# Refining a nanobody against a hydrogenase maturation protease

The target was a hydrogenase maturation protease from Thermoplasmata, and the binder was a nanobody, numbered here sequentially along its chain. All structures were predicted, and every verdict on binding was computed from them, not measured.

Target sequence: MSKIIVGVGNPLLGNDGIGIIIADMLRDMFKDIYYDIKIESSMAGGIEICEMIAGFDFAIIIDAYMGENEGNVRELSIDEYEGRVSHDVNFASAYNTLKNYIKMPELRIIGIEISDVDFGEISEEVKKAIPVVLNKIEEIMREKNACRES

Starting nanobody: QVQLQESGGGLVQTGGSLRLSCKASGRTSILKEFAWSRQAPGKQREFVASIKVRNGSTYYSGSVKGRFTVSRDNAKETVYLQMNDLKPEDSAVYYCAALRVLYDGYSYEQIIYWGRGTQVTVSS

Predicted complex (target, then binder):
Amino acid sequence: MSKIIVGVGNPLLGNDGIGIIIADMLRDMFKDIYYDIKIESSMAGGIEICEMIAGFDFAIIIDAYMGENEGNVRELSIDEYEGRVSHDVNFASAYNTLKNYIKMPELRIIGIEISDVDFGEISEEVKKAIPVVLNKIEEIMREKNACRES
Amino acid sequence: QVQLQESGGGLVQTGGSLRLSCKASGRTSILKEFAWSRQAPGKQREFVASIKVRNGSTYYSGSVKGRFTVSRDNAKETVYLQMNDLKPEDSAVYYCAALRVLYDGYSYEQIIYWGRGTQVTVSS
């Protein structure tokens, strides 16, 4: 089973870099534990992310979304996810179109709520989301491996 | 539509000072924040300092706080970086950046405009 994790964001833009930070942390954490997972960081928009995950069996997307409860962590449905897509195509539309023509993965989306986008570093509230996201991803990975290990 | 032009780089001795300028032109009214970043050979581009357009609030990386000052002259559409007590590790190409954020209540988009960069070299 092929698996990919994509952290999305821009590391120069404070809270918008949280997906990239988490992907970097996961790459270090998983390097000697899981050998069948690809971990990528991307500043790309929605259709580029769809192309990146195409052909995999399972994918996790880690991304920020705008809201008022900074640091909140939610698993998002594909319809709730409003990633950094161009005005022409959003992620949900691209994913649902492509899965009619090519192999698209089973998808889990982990969103971190942010309230602002500025140059600089992530806020203390967003930093507190990191262990929550890491624990959730480890839980997902155990679920996927438990089904295969017997 | 937005163009940024840096100037003021050069060669300076350790402990010296330089002042960088960034002239913004085009549709500058849509910009919310300006920043300086830098990139040394073989290293990743790193954040240096920023200034918000609306209220003039500033933010500095830990490596430059207390030595560098970012400021803005709204009438001249110019952002400055005053660099004091320069060290050899401050040697880099310095880039001006400007941020636009579009948020319609459902999704957001950020656009960063970059300048060409200006070289700063600090000798011992």
């Amino acid at each position: 089973m092929s698996k990919i994790i994509v952290g999305v964001g821009n590391p120069l833009l404070g809270n918008d870099g949280i997906g990239i930070i988490i992907a970097d942390m996961l790459r270090d954490m998983f390097k000697d534990i899981y050998y069948d997972i690809k971990i990528e960081s991307s500043m790309a928009g929605g259709i580029e992310i769809c192309e990146m995950i195409a052909g995999f069996d399972f994918a996790i997307i880690i991304d920020a979304y705008m809201g008022e409860n900074e640091g909140n962590v939610r698993e998002l449905s594909i319809d709730e996810y409003e990633g950094r897509v161009s005005h022409d195509v959003n992620f949900a539309s691209a994913y649902n179109t492509l899965k009619n023509y090519i192999k698209m993965p089973e998808l889990r989306i982990i969103g971190i709520e942010i309230s602002d986008v500025d140059f600089g570093e992530i806020s203390e509230e967003v930093k507190k989301a990191i262990p929550v996201v890491l624990n959730k991803i480890e839980e997902i990975m155990r679920e996927k491996n438990a089904c295969r290990e017997s | 539509q937005v163009q940024l032009q840096e100037s003021g780089g050069g060669l300076v001795q350790t402990g010296g000072s330089l002042r960088l300028s960034c002239k913004a032109s085009g549709r500058t009214s849509i910009l919310k924040e300006f920043a300086w970043s830098r990139q040394a050979p073989g290293k990743q581009r790193e954040f240096v300092a920023s200034i918000k357009v609306r209220n003039g609030s500033t933010y500095y990386s830990g490596s430059v706080k207390g030595r560098f000052t970012v400021s803005r002259d709204n009438a001249k559409e110019t952002v400055y970086l005053q660099m004091n007590d320069l060290k050899p590790e401050d040697s880099a190409v310095y880039y001006c950046a400007a941020l636009r954020v579009l948020y319609d209540g459902y999704s957001y988009e950020q656009i960063i405009y970059w300048g060409r960069g200006t070289q700063v070299t600090v000798s011992s």

The starting design gathered Glu33, Ala35, Phe47, Ala97, Leu99 and Ile112 around the target's Phe119. Lys32 in CDR1 formed salt bridges with target Asp116 and Asp118, and Lys52 in CDR2 also paired with Asp118. CDR3 covered target Leu13, Met66 and Val117, and its Tyr108 hydrogen-bonded to target Asp16 and Arg84. This design was the first baseline, the best so far on which each trial was built.

## Trial 1: F34L+D104P+I111T

With F34L+D104P+I111T in place, the nanobody was predicted to bind worse. Position 34 only grazed target Phe119 before and after, and the other two had no stable contact. Yet the pose shifted, and Val101, Tyr103 and Gln110 lost their packing on target Val117, Met66 and Leu13, respectively. The mutations may have reshaped CDR3 indirectly.

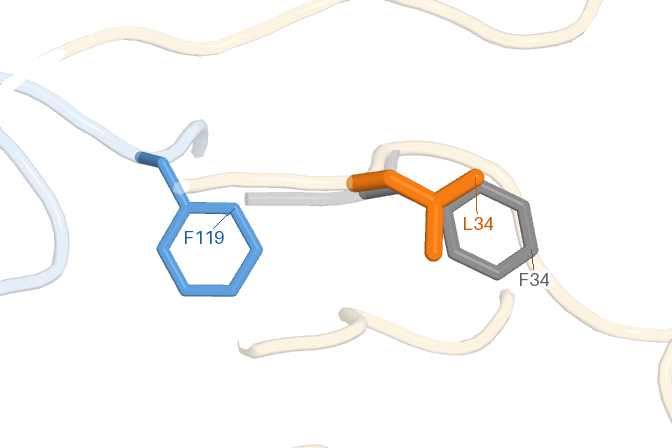
F34L beside target Phe119, with the old side chain gray, the new one orange and target residues blue. In every panel, a dashed line is a polar contact in that particular model; the description keeps to bonds found in a majority of the models.

## Trial 2: K52R+Y103N+I112H

Much weaker binding was computed for K52R+Y103N+I112H, and no reliable pose emerged. Arginine kept the charge that had paired Lys52 with target Asp118. The other mutations put polar groups where Tyr103 had met target Met66 and Ile112 had met target Leu13 and Phe119, probably a poor match for those greasy surfaces.

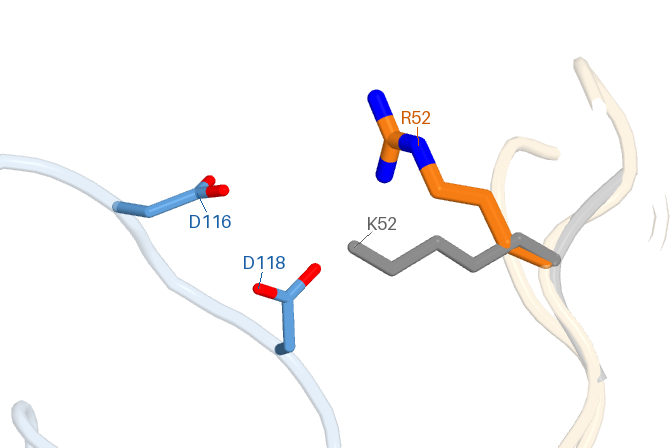
K52R laid onto the earlier design's pose, near target Asp116 and Asp118.

## Trial 3: Y59F+I112T

In the modelled complex, Y59F+I112T bound far less favorably than the baseline and had no dependable placement. Phenylalanine lacks the hydroxyl of Tyr59, which had hydrogen-bonded to target Glu121, while threonine is smaller and more polar than Ile112. Either loss could have mattered.

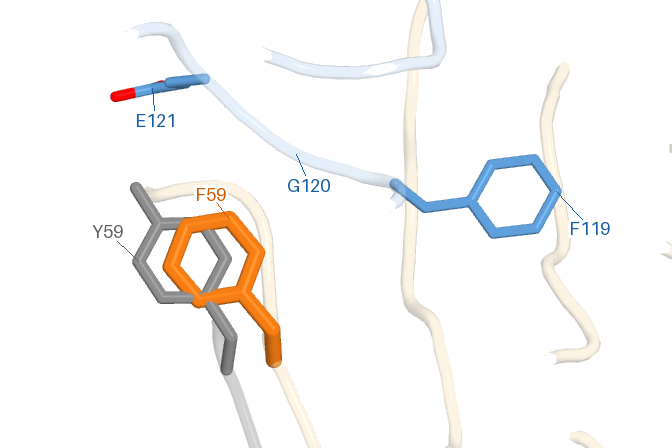
Y59F with target Phe119, Gly120 and Glu121.

## Trial 4: F34I+A97R

F34I+A97R was predicted to fall far short of the baseline. Phe34 had hardly touched the target, but Ala97 had sat against target Phe119, where a long, charged arginine may not fit. No trustworthy pose was available to check this.

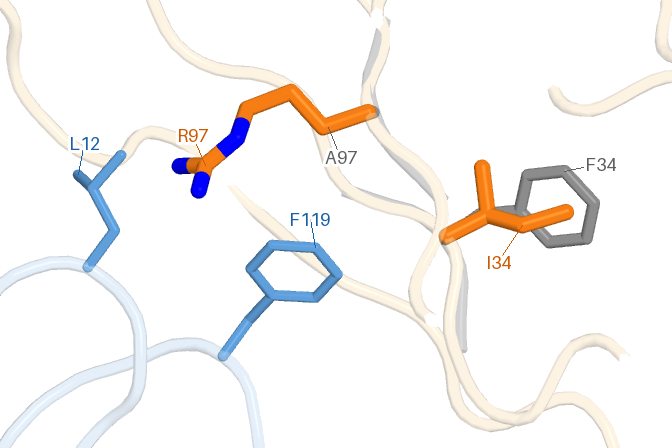
A97R and F34I laid onto the earlier design's pose, near target Leu12 and Phe119.

## Trial 5: F34V+Y59V+I112K

Following F34V+Y59V+I112K, the nanobody was expected to bind much more weakly, and its position became uncertain. Two aromatic residues shrank, including the partner of target Glu121. Lysine also brought a charge toward target Leu13 and Phe119, which cannot neutralize it.

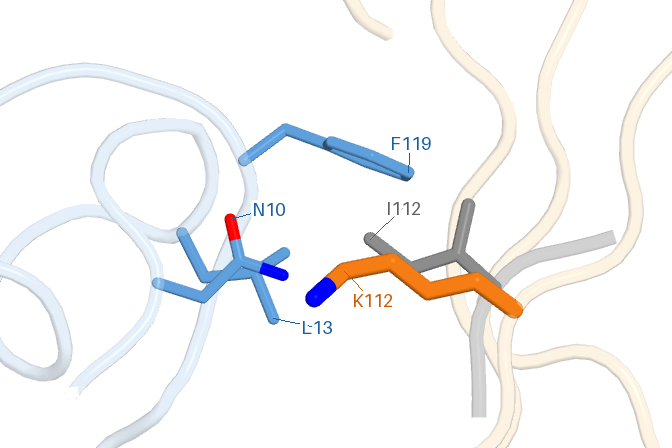
I112K laid onto the earlier design's pose, near target Asn10, Leu13 and Phe119.

## Trial 6: V101P+Y108F

With V101P+Y108F, predicted binding was far worse, with no settled pose. Both original CDR3 residues had rested on target Val117. Proline restricts the backbone, and phenylalanine lacks the hydroxyl that suited Tyr108 to target Asp16 and Arg84.

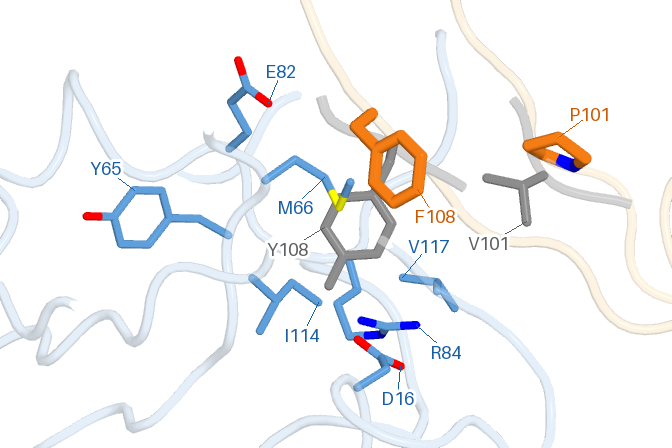
Y108F and V101P with target residues including Asp16, Met66, Arg84 and Val117.

## Trial 7: E33Q+Q110P+I111T

Tighter binding was computed for E33Q+Q110P+I111T, which became the baseline. Glu33 had held a negative charge close to target Asp118. Neutral glutamine removed that pairing while keeping the packing and the hydrogen bond to the backbone of target Phe119. Pro110 stayed on target Leu13 but gave up the hydrogen bond to target Asp16, and Thr111 made no lasting contact. Relief of repulsion is a likely explanation, although E33Q was never tested alone.

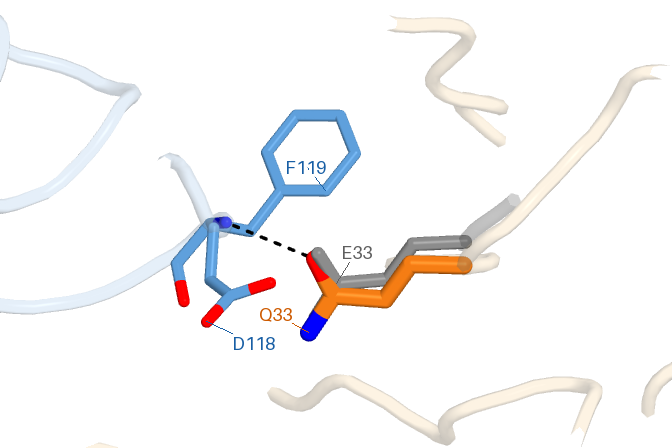
E33Q beside target Asp118 and Phe119.

## Trial 8: Y106R+E109V+I112R

The Y106R+E109V+I112R variant bound far less favorably in the prediction, which could not place it reliably. Tyr106 had shared a backbone hydrogen bond with target Met66, and Glu109 had only brushed target Ser86. Arg112 again offered a charge to the hydrophobic target pair Leu13 and Phe119, a plausible cause.

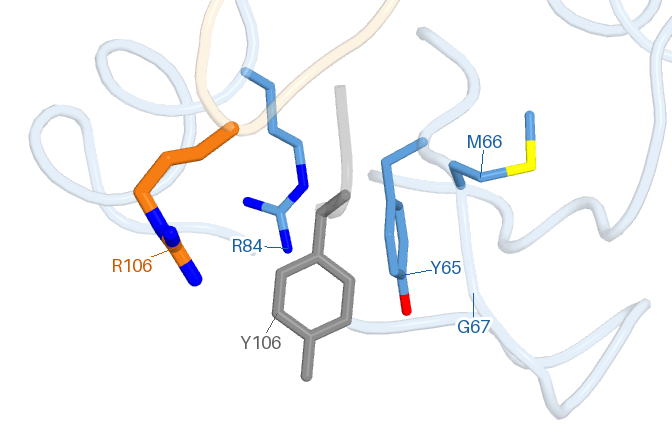
Y106R laid onto the earlier design's pose, near target Tyr65, Met66, Gly67 and Arg84.

## Trial 9: Y106W+P110L+I112L

Y106W+P110L+I112L underperformed the baseline in predicted binding. Trp106 added packing on target Tyr65, Arg74 and Glu80, and Leu112 preserved isoleucine's contacts. However, position 110 moved from target Leu13 to Val117, while Val101 lost that valine and Leu99 lost target Asp118. The gains apparently did not offset this rearrangement.

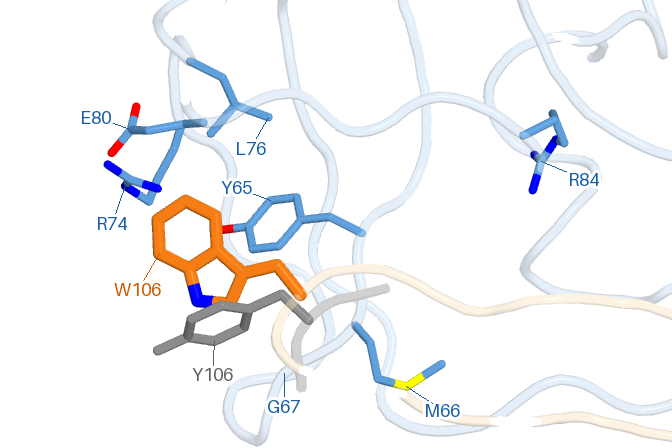
Y106W with target residues including Tyr65, Met66, Arg74 and Glu80.

## Trial 10: S50D+I112G

After S50D+I112G, the nanobody was expected to bind much more weakly, and no convincing pose remained. Glycine removed the side chain that had lain against target Leu13 and Phe119. Aspartate added negative charge in CDR2, where Ser50 had skimmed the same phenylalanine.

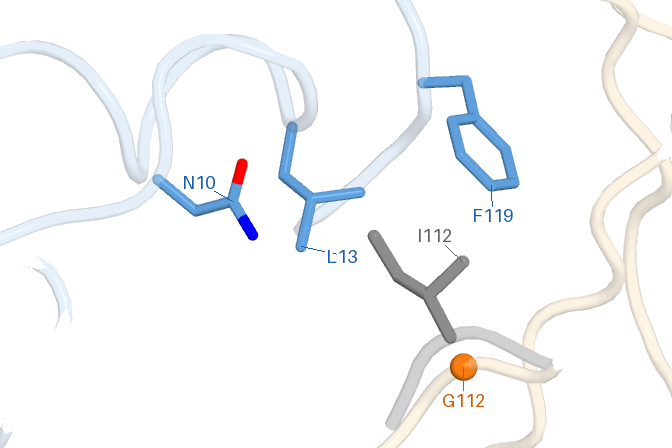
I112G laid onto the earlier design's pose, near target Asn10, Leu13 and Phe119.

## Trial 11: D104S+S107G

With D104S+S107G, the nanobody was predicted to bind better, and both mutations joined the baseline. Ser104 packed on target Val85, where aspartate had made no stable contact. Position 107 still touched the target only lightly, but Tyr108 gained a backbone hydrogen bond with target Gly83. Glycine's flexibility may have let CDR3 settle against this target loop.

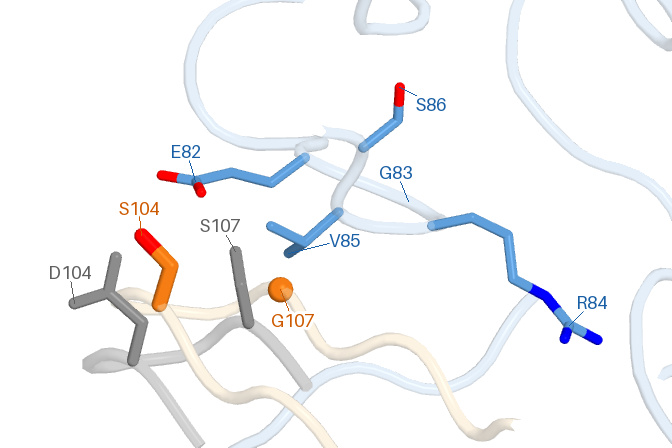
S107G and D104S beside the target loop from Glu82 to Ser86.

## Trial 12: Y103I+S104D

Essentially unaltered binding was computed for Y103I+S104D, so the baseline stayed. Ile103 packed on target Met66 as tyrosine had, suggesting that a ring was unnecessary. Asp104 kept the contact with target Val85, which Leu102 now also reached. That contact therefore did not require serine.

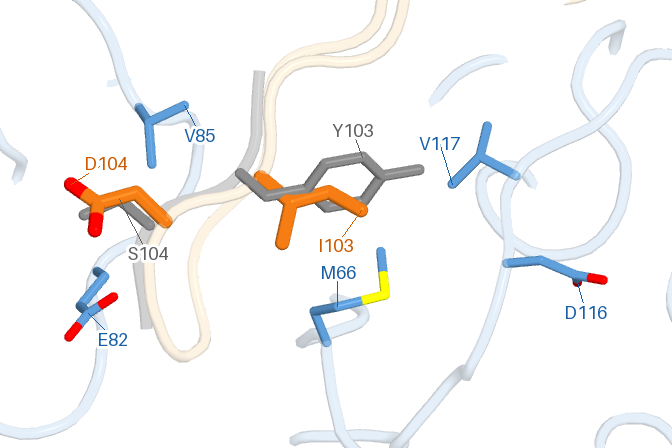
Y103I and S104D with target residues including Met66 and Val85.

## Trial 13: G107A+Y108M

In the model, G107A+Y108M bound far less favorably than the baseline. Tyr108 had packed on target Asp16, Ala64, Tyr65, Met66, Ile114 and Val117, whereas methionine reached only target Met66 and Asp116. The hydrogen bonds to target Asp16 and Gly83 disappeared, Ala107 had no stable contact, and Glu109 left target Arg84. The loop seemed to have lost an anchor.

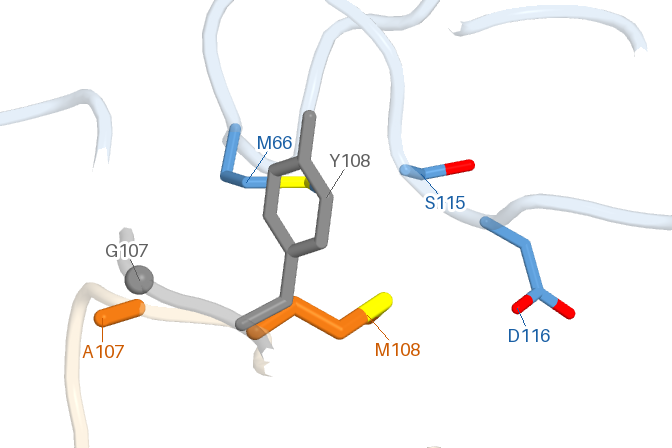
Y108M and G107A near target Met66, Ser115 and Asp116, with the old binder laid onto the new pose.

## Trial 14: L99M+G107N+E109M

L99M+G107N+E109M was predicted to underperform the baseline. Met99 retained leucine's contacts and added target Val117, and framework Arg45 reached target Leu12. But Met109 abandoned target Arg84 and Val85, and Asn107 merely grazed the surface. Val101, Ser104 and Tyr106 also slipped off target Val117, Val85 and Tyr65, respectively, suggesting a looser CDR3.

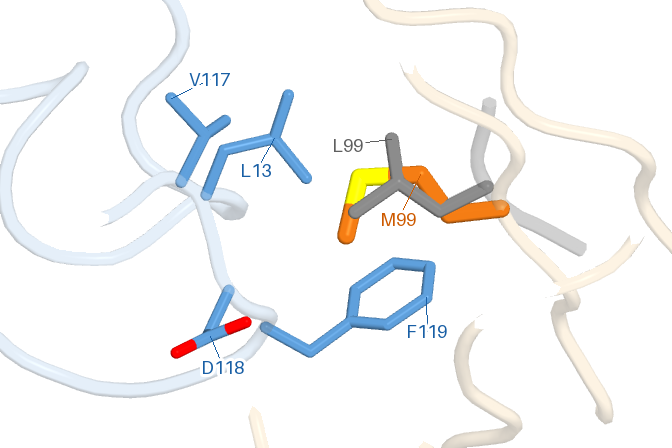
L99M with target Leu13, Val117, Asp118 and Phe119.

## Trial 15: L99F+Y108V

Following L99F+Y108V, much weaker binding was expected, and the pose was unresolved. Valine could supply neither the broad ring of Tyr108 nor its hydroxyl for target Asp16. Phenylalanine may also have crowded the space Leu99 had filled against target Leu13 and Phe119.

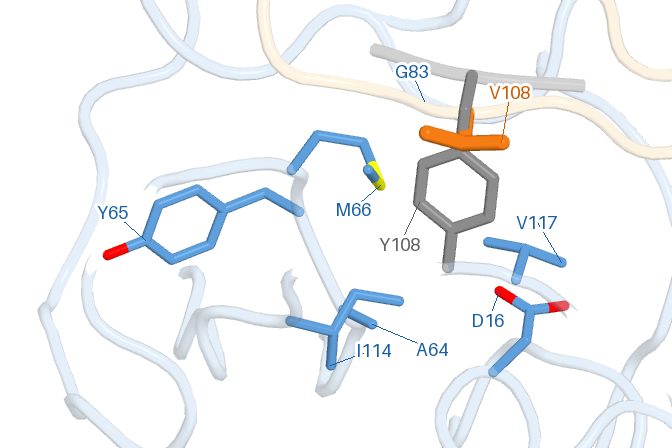
Y108V with target residues including Asp16, Tyr65, Met66 and Val117.

## Trial 16: Y59I+Y106F+Y108W

With Y59I+Y106F+Y108W, predicted binding was worse. Position 59, by now without stable contact, only brushed the target as isoleucine. Phe106 kept its backbone bond to target Met66 but lost tyrosine's hydrogen bond to target Arg74 and its packing on target Tyr65 and Glu80. Trp108 retained most packing but lost the bonds to target Asp16 and Gly83, and Glu109 left target Arg84. Aromatic bulk alone appeared insufficient.

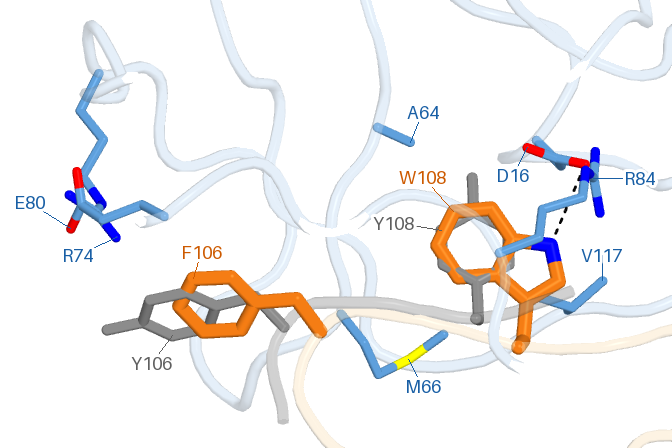
Y108W and Y106F with target residues including Asp16, Met66, Arg74 and Glu80.

## The resulting design

The best design came from trial 11 and carried E33Q+D104S+S107G+Q110P+I111T. It was predicted to bind far better than the start, with moderate confidence in its interface.

Final nanobody: QVQLQESGGGLVQTGGSLRLSCKASGRTSILKQFAWSRQAPGKQREFVASIKVRNGSTYYSGSVKGRFTVSRDNAKETVYLQMNDLKPEDSAVYYCAALRVLYSGYGYEPTIYWGRGTQVTVSS

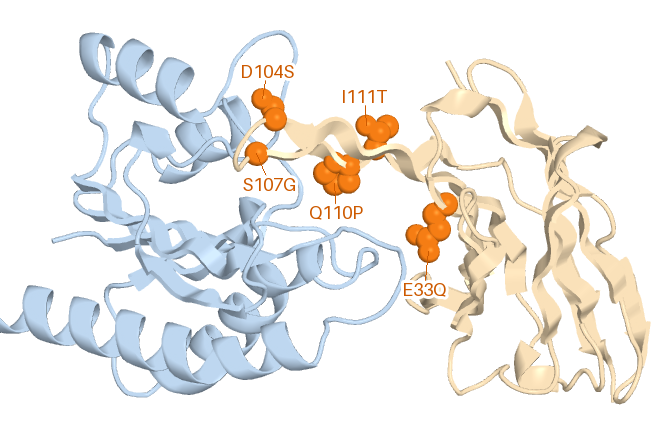
The final complex, with the target pale blue, the binder pale orange and side chains differing from the start as orange spheres.

## What this target wants

Because mutations always came in groups, these preferences are inferences. The predictions favor a snug hydrophobic surround for target Phe119 and Leu13, with small Ala35 and Ala97, aromatic Phe47, and aliphatic Leu99 and Ile112. Every variant with a polar, charged or absent side chain at 112 fared far worse. Facing target Asp116 and Asp118, the favored designs kept positive Lys32 and Lys52 and had neutral glutamine at 33.

In CDR3, the predictions favor tyrosine at 108 and 106, combining packing with hydrogen bonds to target Asp16 and Arg74, respectively. They also favor glycine at 107, Glu109 against target Arg84 and Pro110 against target Leu13, while 103 and 104 appear more tolerant. They argue against bulky charge near target Phe119, replacing Tyr108, and gaining new contacts at the cost of existing ones, such as that of Val101 with target Val117.